Substitutions in a minibinder against Nitrospirales arsenate reductase

The starting design was a helical minibinder of 86 residues, modelled against a patch of arsenate reductase (glutaredoxin) from Nitrospirales that consisted mostly of loops and was rich in lysine and arginine. Every structure here was computed, and every verdict on binding came from a prediction, with nothing measured.

Target sequence: MADILIYHKPTCSTCRQVIKLVEESGQPFTTINYYEKTFSKSTLKGLLKKAGIKSSEIIRKKEEIYKKLNLQDSEFTDDELLDILIKHPDLIQRPLVQKGDQVILARPPETVSKILN

Starting binder sequence: NRLERFMSEEEVIRLYREARRRFRGDVIASIDEIEKILEARVGDEDISDDTVLKYLVEVIYEGYYRRGRGSREEAEEFLRFRRDFQ

Predicted starting complex, target first:
Amino acid sequence: MADILIYHKPTCSTCRQVIKLVEESGQPFTTINYYEKTFSKSTLKGLLKKAGIKSSEIIRKKEEIYKKLNLQDSEFTDDELLDILIKHPDLIQRPLVQKGDQVILARPPETVSKILN
Amino acid sequence: NRLERFMSEEEVIRLYREARRRFRGDVIASIDEIEKILEARVGDEDISDDTVLKYLVEVIYEGYYRRGRGSREEAEEFLRFRRDFQ
């Protein structure tokens, strides 16, 4: 049985709420602070594929770095956006929660229940 | 600061004191409560939740903990949170 993996940022309240819900479920889990253990391109690409979401769908567009890089005015392939996300973790929406072959972006936090059952 | 029009530094400190009482001195829960309120006031403005949190953390540091308020344990927890945010 695969443990639940929670890719999170510790200061993010949504991440803490998701961790609490997973903890309350009694299922084994591991948290991964992606500012300390940064994503490899292959890891993030795999998570997004399993979640069925594009790189453009997890970009935090209100971040200053998004504006500084002029991402709103540029045409980037999904692969190019992935490279940008890897270099700039502030742009990555969180948390990403994995259980086996299921991955979700747990926003709002209660959506994590979809993989806890 | 861009956020002062939504919640002044004075109001941040007042709400922080109230939250600490409500959450029995839990630093993280108190910050989260104020963040929720401020994010609701910001609404659709082009301001990230990390920017909101940074404002709150710095105001609370300067107006509360730097002035020696709170227990030693609370201050240590807050400073760890502030370091993790940096």

At the beginning of the binder's third helix, Asp49 formed salt bridges with the target's Arg60 and Arg94, and Asp50 paired with the same arginines and with Lys9. Both aspartates also lay near a like charge, target Glu63, and Asp50 was near target Asp90. In the preceding binder loop, Glu45 made a backbone hydrogen bond to target Lys62, Asp46 paired with target Lys67, and Ser48 rested against target Lys62 and Glu63, hydrogen bonding to the latter.

Elsewhere, binder Leu53 from the third helix and Phe81 and Phe85 from the fourth gathered around target Thr11. The second helix met target Arg16, with Ile28 lying against it and Asp32 forming a salt bridge.

1. Leu53→Arg was predicted to make the binder bind much more weakly. The leucine had rested against target Thr11, and with arginine there the binder could not be placed reliably on the target. A long, positively charged side chain probably suited neither the nonpolar cluster around Thr11 nor the basic surface beyond it. The starting design remained the current lead.

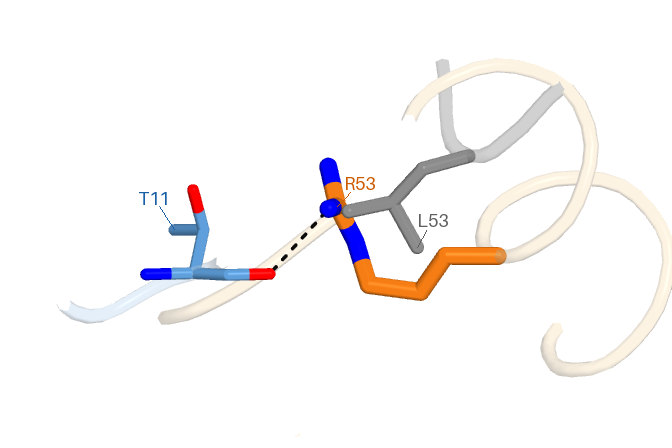
Leu53→Arg beside target Thr11, with the old side chain in gray, the new one in orange and target residues in blue. Only one of the repeated predictions is pictured each time, with dashes for its possible hydrogen bonds; the text follows the consensus of the predictions, so the two can differ.

2. Asp50→Glu was expected to reduce affinity sharply. The aspartate had bridged to target Lys9, Arg60 and Arg94, whereas the variant gave no trustworthy model of the complex. Glutamate keeps the charge and adds a methylene group, so the result suggested that the exact reach of the carboxylate mattered here. Asp50 was kept.

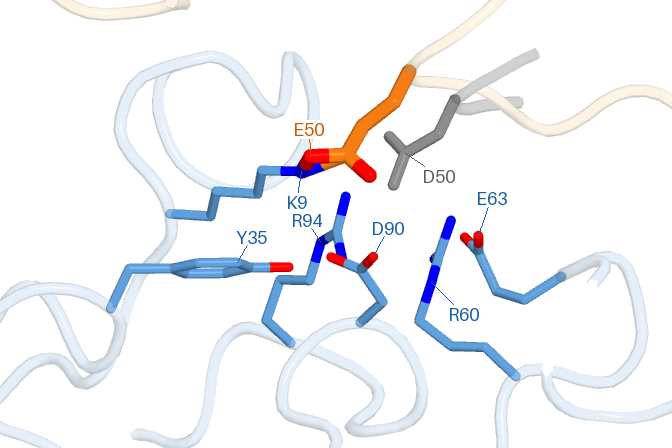
Asp50→Glu among target Lys9, Tyr35, Arg60, Glu63, Asp90 and Arg94.

3. With Ser48→Tyr, the design was predicted to bind far more weakly. Serine had fitted against target Lys62 and Glu63 while hydrogen bonding to the glutamate, and the position of the tyrosine variant was too uncertain to read contacts from. Tyrosine also has a hydroxyl, but carries it beyond a large ring, where it probably could not do the same job. The substitution was dropped.

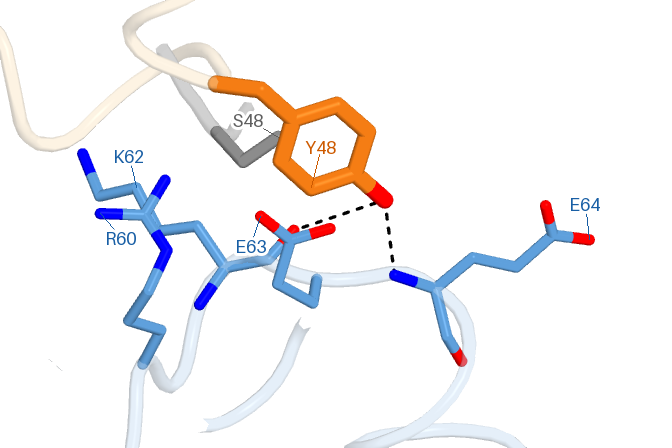
Ser48→Tyr with target Arg60, Lys62, Glu63 and Glu64.

4. The loop substitutions Glu45→Phe + Asp46→Glu were expected to hurt binding. Glu46 preserved the salt bridge to target Lys67, but Phe45 only grazed target Lys62 and the backbone hydrogen bond was gone. Binder Ser48 also stopped packing against target Glu63. The loop may have shifted, although neither substitution could be blamed alone, and neither was kept.

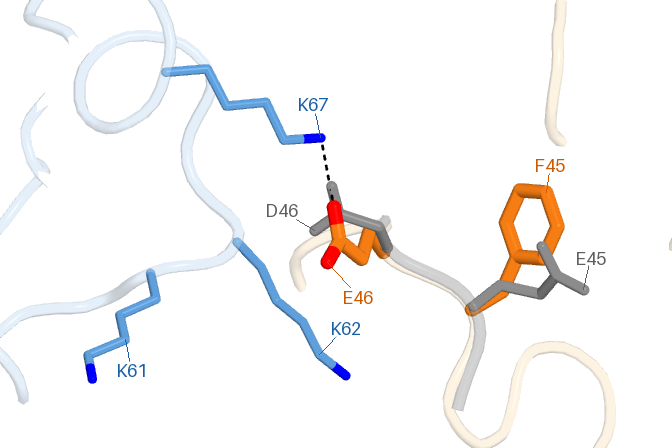
Glu45→Phe + Asp46→Glu near target Lys61, Lys62 and Lys67.

5. Ser48→Glu was expected to reduce affinity greatly. No dependable bound arrangement emerged, leaving only the old contacts to reason from. A small hydrogen bond donor to target Glu63 had become a longer, negatively charged side chain, which would normally be unable to donate that bond and might repel its former partner. Serine stayed.

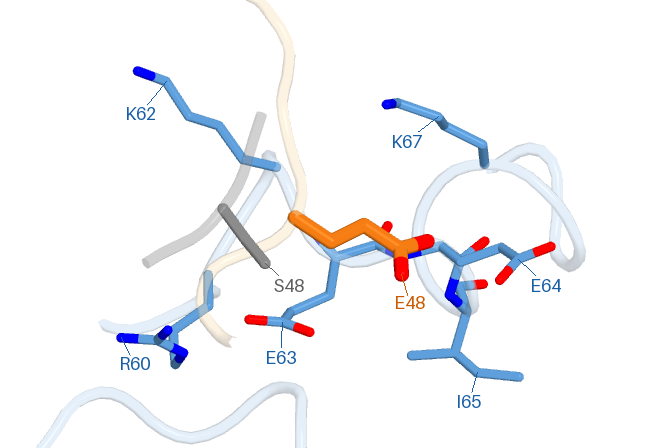
Ser48→Glu, laid onto the earlier design's pose, with target residues including Arg60, Lys62, Glu63 and Lys67.

6. The variant carrying Ser48→Asp + Asp50→Glu was predicted to bind much more weakly. The original residues had held target Lys62 and Glu63 and the basic cluster of Lys9, Arg60 and Arg94, but the variant could not be positioned with any certainty. Asp50→Glu had been very damaging by itself in round 2, so this said little about aspartate at position 48. The starting design was still the current lead.

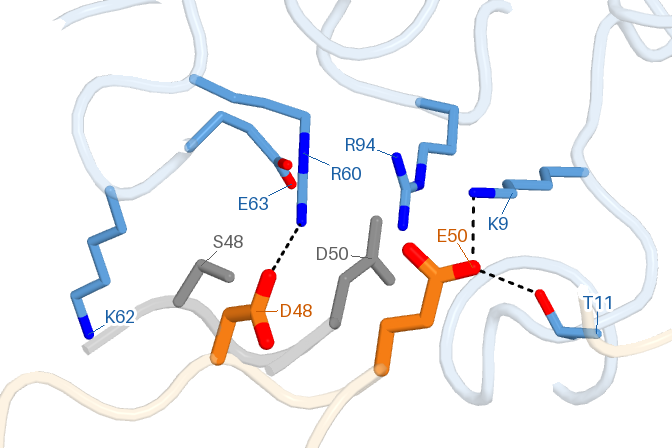
Ser48→Asp + Asp50→Glu with target Lys9, Thr11, Arg60, Lys62, Glu63 and Arg94.

7. Ile13→Leu + Glu39→Met was expected to enhance affinity. These positions, in the binder's first and second helices, had no persistent contact with the target before or after. Elsewhere, binder Arg2 came near the like charge of target Lys67, and Ser48 lost its packing against target Glu63 while keeping the hydrogen bond. The contacts did not explain the gain, and the credit could not be divided. Both substitutions entered the current lead.

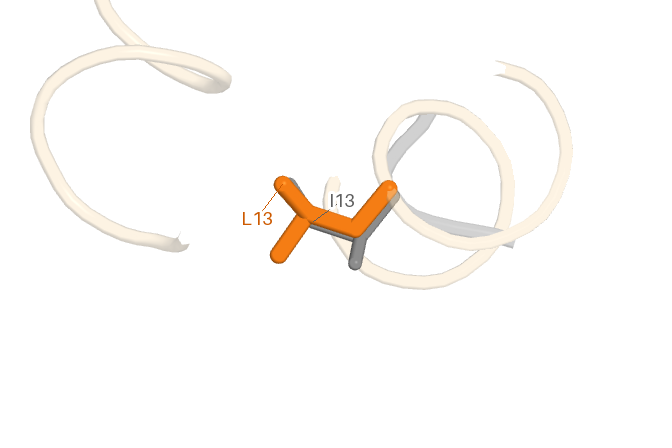
Ile13→Leu, with no target residue close enough to be drawn.

8. Leu53→Met gave a design that was predicted to bind more tightly. Where leucine had packed against target Thr11, methionine lightly brushed both Thr11 and Arg16, and binder Glu35 gained a hydrogen bond to target Ser13. Methionine is nonpolar like leucine but unbranched and more flexible, which may have let the second helix settle against the target without introducing the charge of the arginine in round 1. Met53 was carried forward.

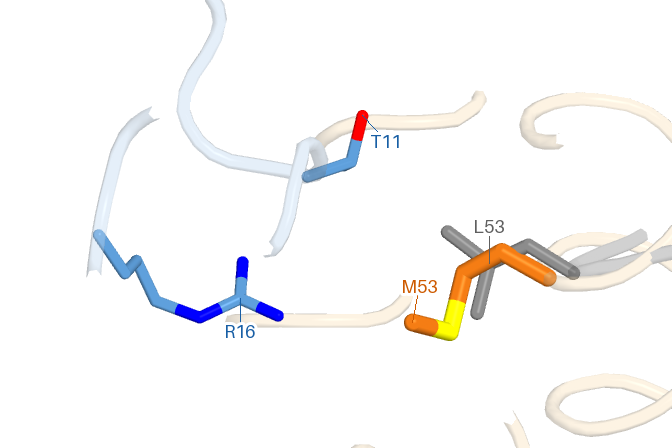
Leu53→Met beside target Thr11 and Arg16.

9. Asp44→Ser + Asp49→Glu was expected to hurt binding badly. Loop position 44 lost a faint contact with target Lys62. At position 49, the salt bridges to target Arg60 and Arg94 gave way to a bridge with Arg107. The longer acid leaving its original partners seemed the likelier cause, though the substitutions were not tested apart. The current lead kept both aspartates.

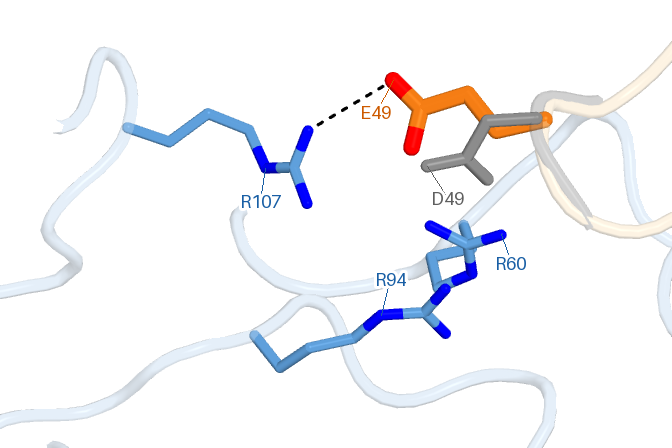
Asp49→Glu with target Arg60, Arg94 and Arg107.

10. Thr51→Asp was expected to leave affinity about the same. Although it directly followed Asp49 and Asp50 in the binder's third helix, position 51 made no lasting contact with the target as either residue. Extra negative charge apparently offered little without a partner to pair with, and the substitution was not adopted.

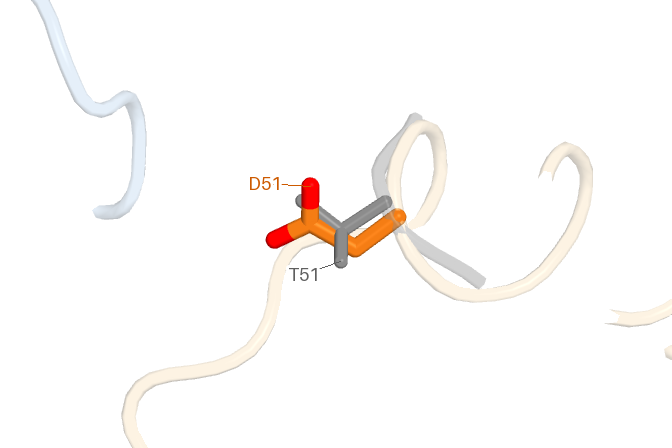
Thr51→Asp, with no target residue near enough to appear.

11. With Phe81→Tyr, the binder was predicted to bind about as tightly as before. In the current lead, the phenylalanine lay against target Thr11 and Arg16. Tyrosine kept that packing and added hydrogen bonds to the Thr11 backbone and to Arg16, while binder Asp49 gained a salt bridge to target Arg107. A polar group must give up water to bond at an interface, and that cost may have cancelled the benefit. Phe81 was retained.

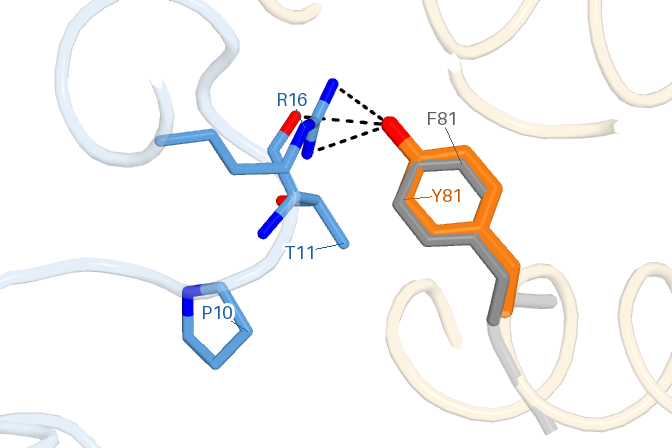
Phe81→Tyr beside target Pro10, Thr11 and Arg16.

12. Arg66→Ala was expected neither to help nor to hurt appreciably. This position, far along the binder's third helix, had no regular contact with the target in either form. Removing a positive charge there evidently mattered little even against a basic site, and the current lead was unchanged.

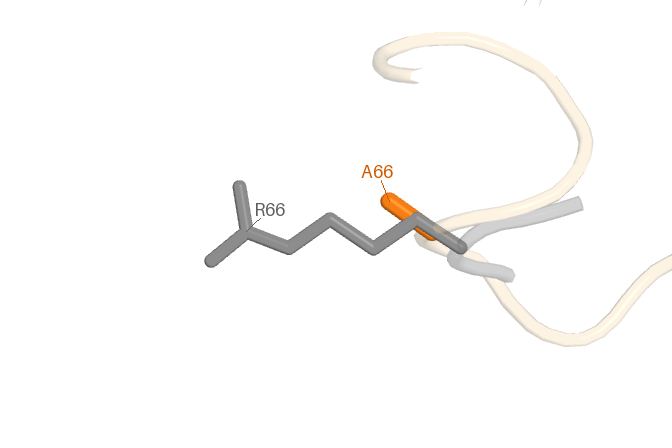
Arg66→Ala, with no target residue within drawing range.

13. Together, Glu35→Phe + Met53→Phe were expected to reduce affinity severely. Glu35 had hydrogen bonded to target Ser13 and Met53 had skimmed target Thr11 and Arg16, but the variant yielded no reliable complex. Phenylalanine's side chain cannot make that hydrogen bond, and a rigid ring at position 53 may have crowded the target. Either substitution or both could have been responsible, and both were discarded.

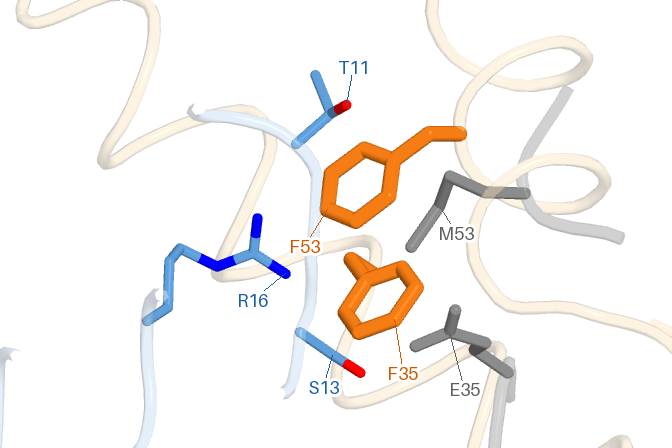
Glu35→Phe + Met53→Phe with target Thr11, Ser13 and Arg16.

14. Ser48→Asp + Phe85→His was predicted to make the design bind far more weakly. His85 still lay against target Thr11, as the phenylalanine had. Asp48 stayed against target Lys62 and gained a salt bridge to Arg60, but traded the hydrogen bond to Glu63 for a close approach of like charges. Binder Glu45 lost its backbone hydrogen bond to Lys62, and binder Asp49 was no longer near Glu63. A disturbed loop plausibly outweighed the new salt bridge, though the more polar ring at position 85 may have contributed. Neither was kept.

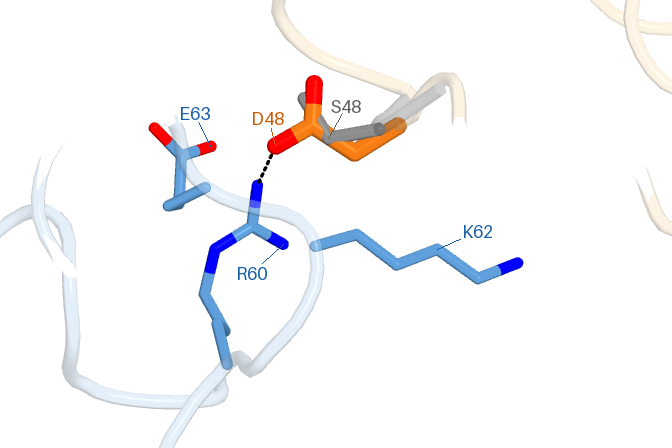
Ser48→Asp with target Arg60, Lys62 and Glu63.

15. Asp44→Asn + Ser48→Ala was expected to hurt binding a great deal. Asn44 lacked the aspartate's slight contact with target Lys62. Ala48 still packed against Lys62 but had no hydroxyl to offer target Glu63, and binder Asp50 lost its salt bridge to target Arg60. With the caveat that position 44 also changed, this suggested that small size was not enough at position 48, and that serine's hydrogen bond helped align the nearby acids. The current lead stood.

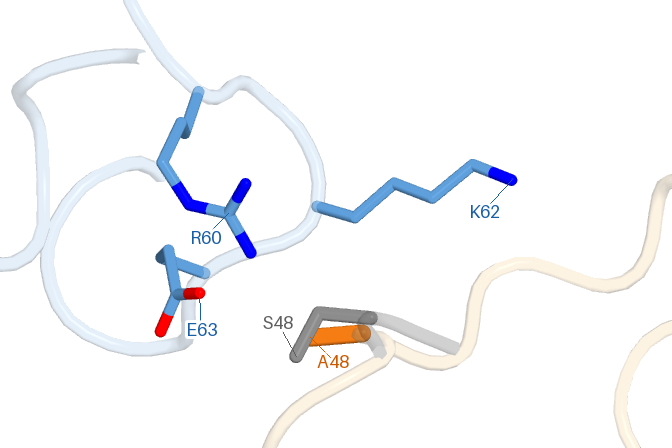
Ser48→Ala beside target Arg60, Lys62 and Glu63.

16. The design with Asp44→Leu + Asp50→Glu was predicted to bind much more weakly. Leu44 gave up the glancing contact with target Lys62. Glu50 kept the salt bridges to target Lys9 and Arg94 and was clear of Glu63, but no longer paired with Arg60, while binder Asp49 picked up target Arg107. A role for Leu44 could not be excluded, but the result agreed with round 2 and suggested that the shorter acid fitted the basic cluster better. The pair was set aside.

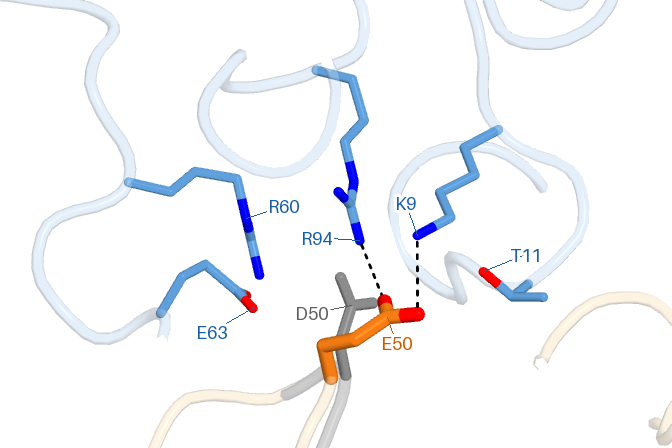
Asp50→Glu among target Lys9, Thr11, Arg60, Glu63 and Arg94.

17. Asp84→Leu was expected to enhance affinity. The aspartate, in the binder's fourth helix, had made only marginal contact with target Pro10 and Thr11, whereas leucine packed against Thr11 alongside binder Phe81 and Phe85. Replacing a charge that had no salt bridge to the target with a nonpolar side chain probably extended the cover around the threonine. Leu84 joined the current lead.

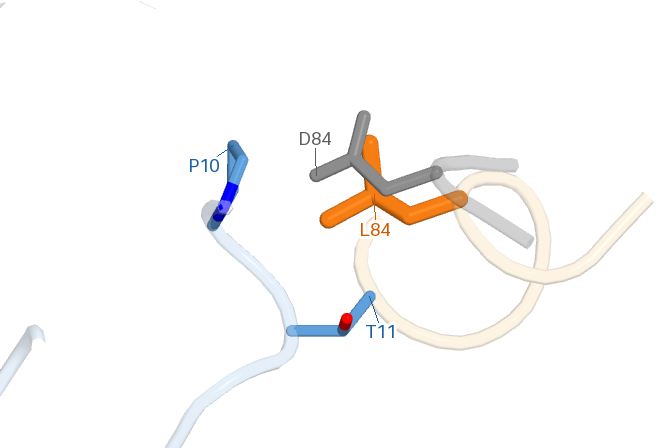
Asp84→Leu beside target Pro10 and Thr11.

18. After Asp46→Tyr, the binder was predicted to bind more weakly. The aspartate's salt bridge to target Lys67 was replaced by slight contacts with Lys61, Lys62 and Lys67. A loosely held ring was apparently a poor exchange for a complementary charge among these lysines, so Asp46 stayed.

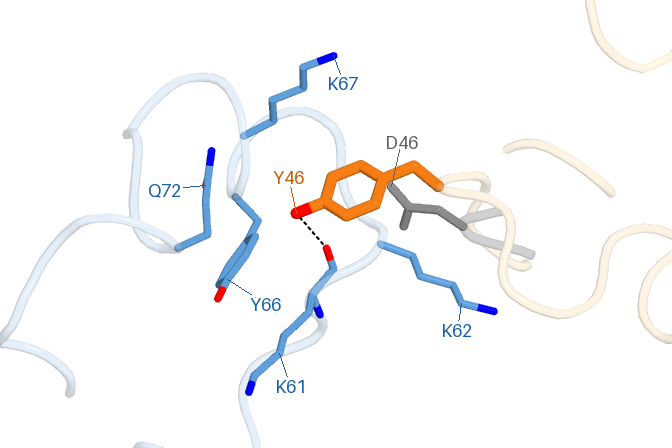
Asp46→Tyr with target Lys61, Lys62, Tyr66, Lys67 and Gln72.

The best design overall came from round 17 and carried Ile13→Leu + Glu39→Met + Leu53→Met + Asp84→Leu. It was predicted to bind far more tightly than the starting design, and its interface was modelled with confidence.

Final binder sequence: NRLERFMSEEEVLRLYREARRRFRGDVIASIDEIEKILMARVGDEDISDDTVMKYLVEVIYEGYYRRGRGSREEAEEFLRFRRLFQ

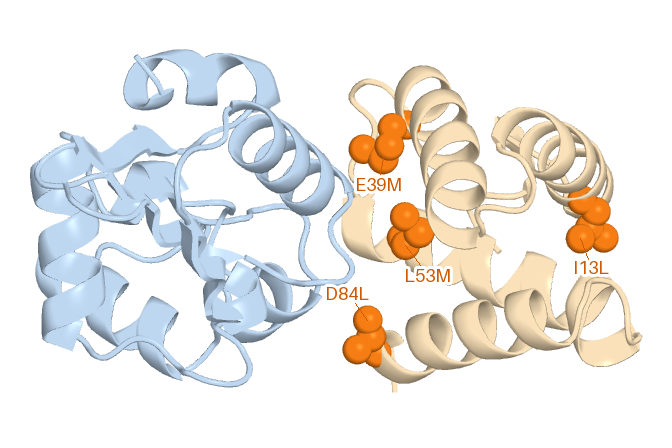
The whole final complex, with the target in pale blue, the binder in pale orange and the side chains that differ from the start as orange spheres.

For this target, the predictions favored short acids facing the basic cluster. In the final design, binder Asp49 paired with target Arg60, Arg94 and Arg107, and Asp50 with Lys9, Arg60 and Arg94. In the adjoining binder loop they favored serine at 48, small and able to hydrogen bond to target Glu63, an acid at 46 for target Lys67, and an intact backbone hydrogen bond from position 45 to target Lys62.

Around target Thr11 they favored nonpolar side chains: flexible methionine at binder position 53, leucine at 84, and aromatic rings at 81 and 85, with tyrosine tolerated at 81. Binder Ile28 and Asp32 met target Arg16 and Glu35 met target Ser13, though none was varied alone. Binder Leu13 and Met39 were favored as a pair, for reasons the contacts did not reveal.

The predictions argued against lengthening Asp50, and probably Asp49, replacing Ser48, exchanging Asp46 for tyrosine, and placing arginine or possibly a rigid ring at 53. Changes of charge at positions 51 and 66, which did not engage the target, brought no predicted gain, and new hydrogen bonds or salt bridges were no guarantee of one.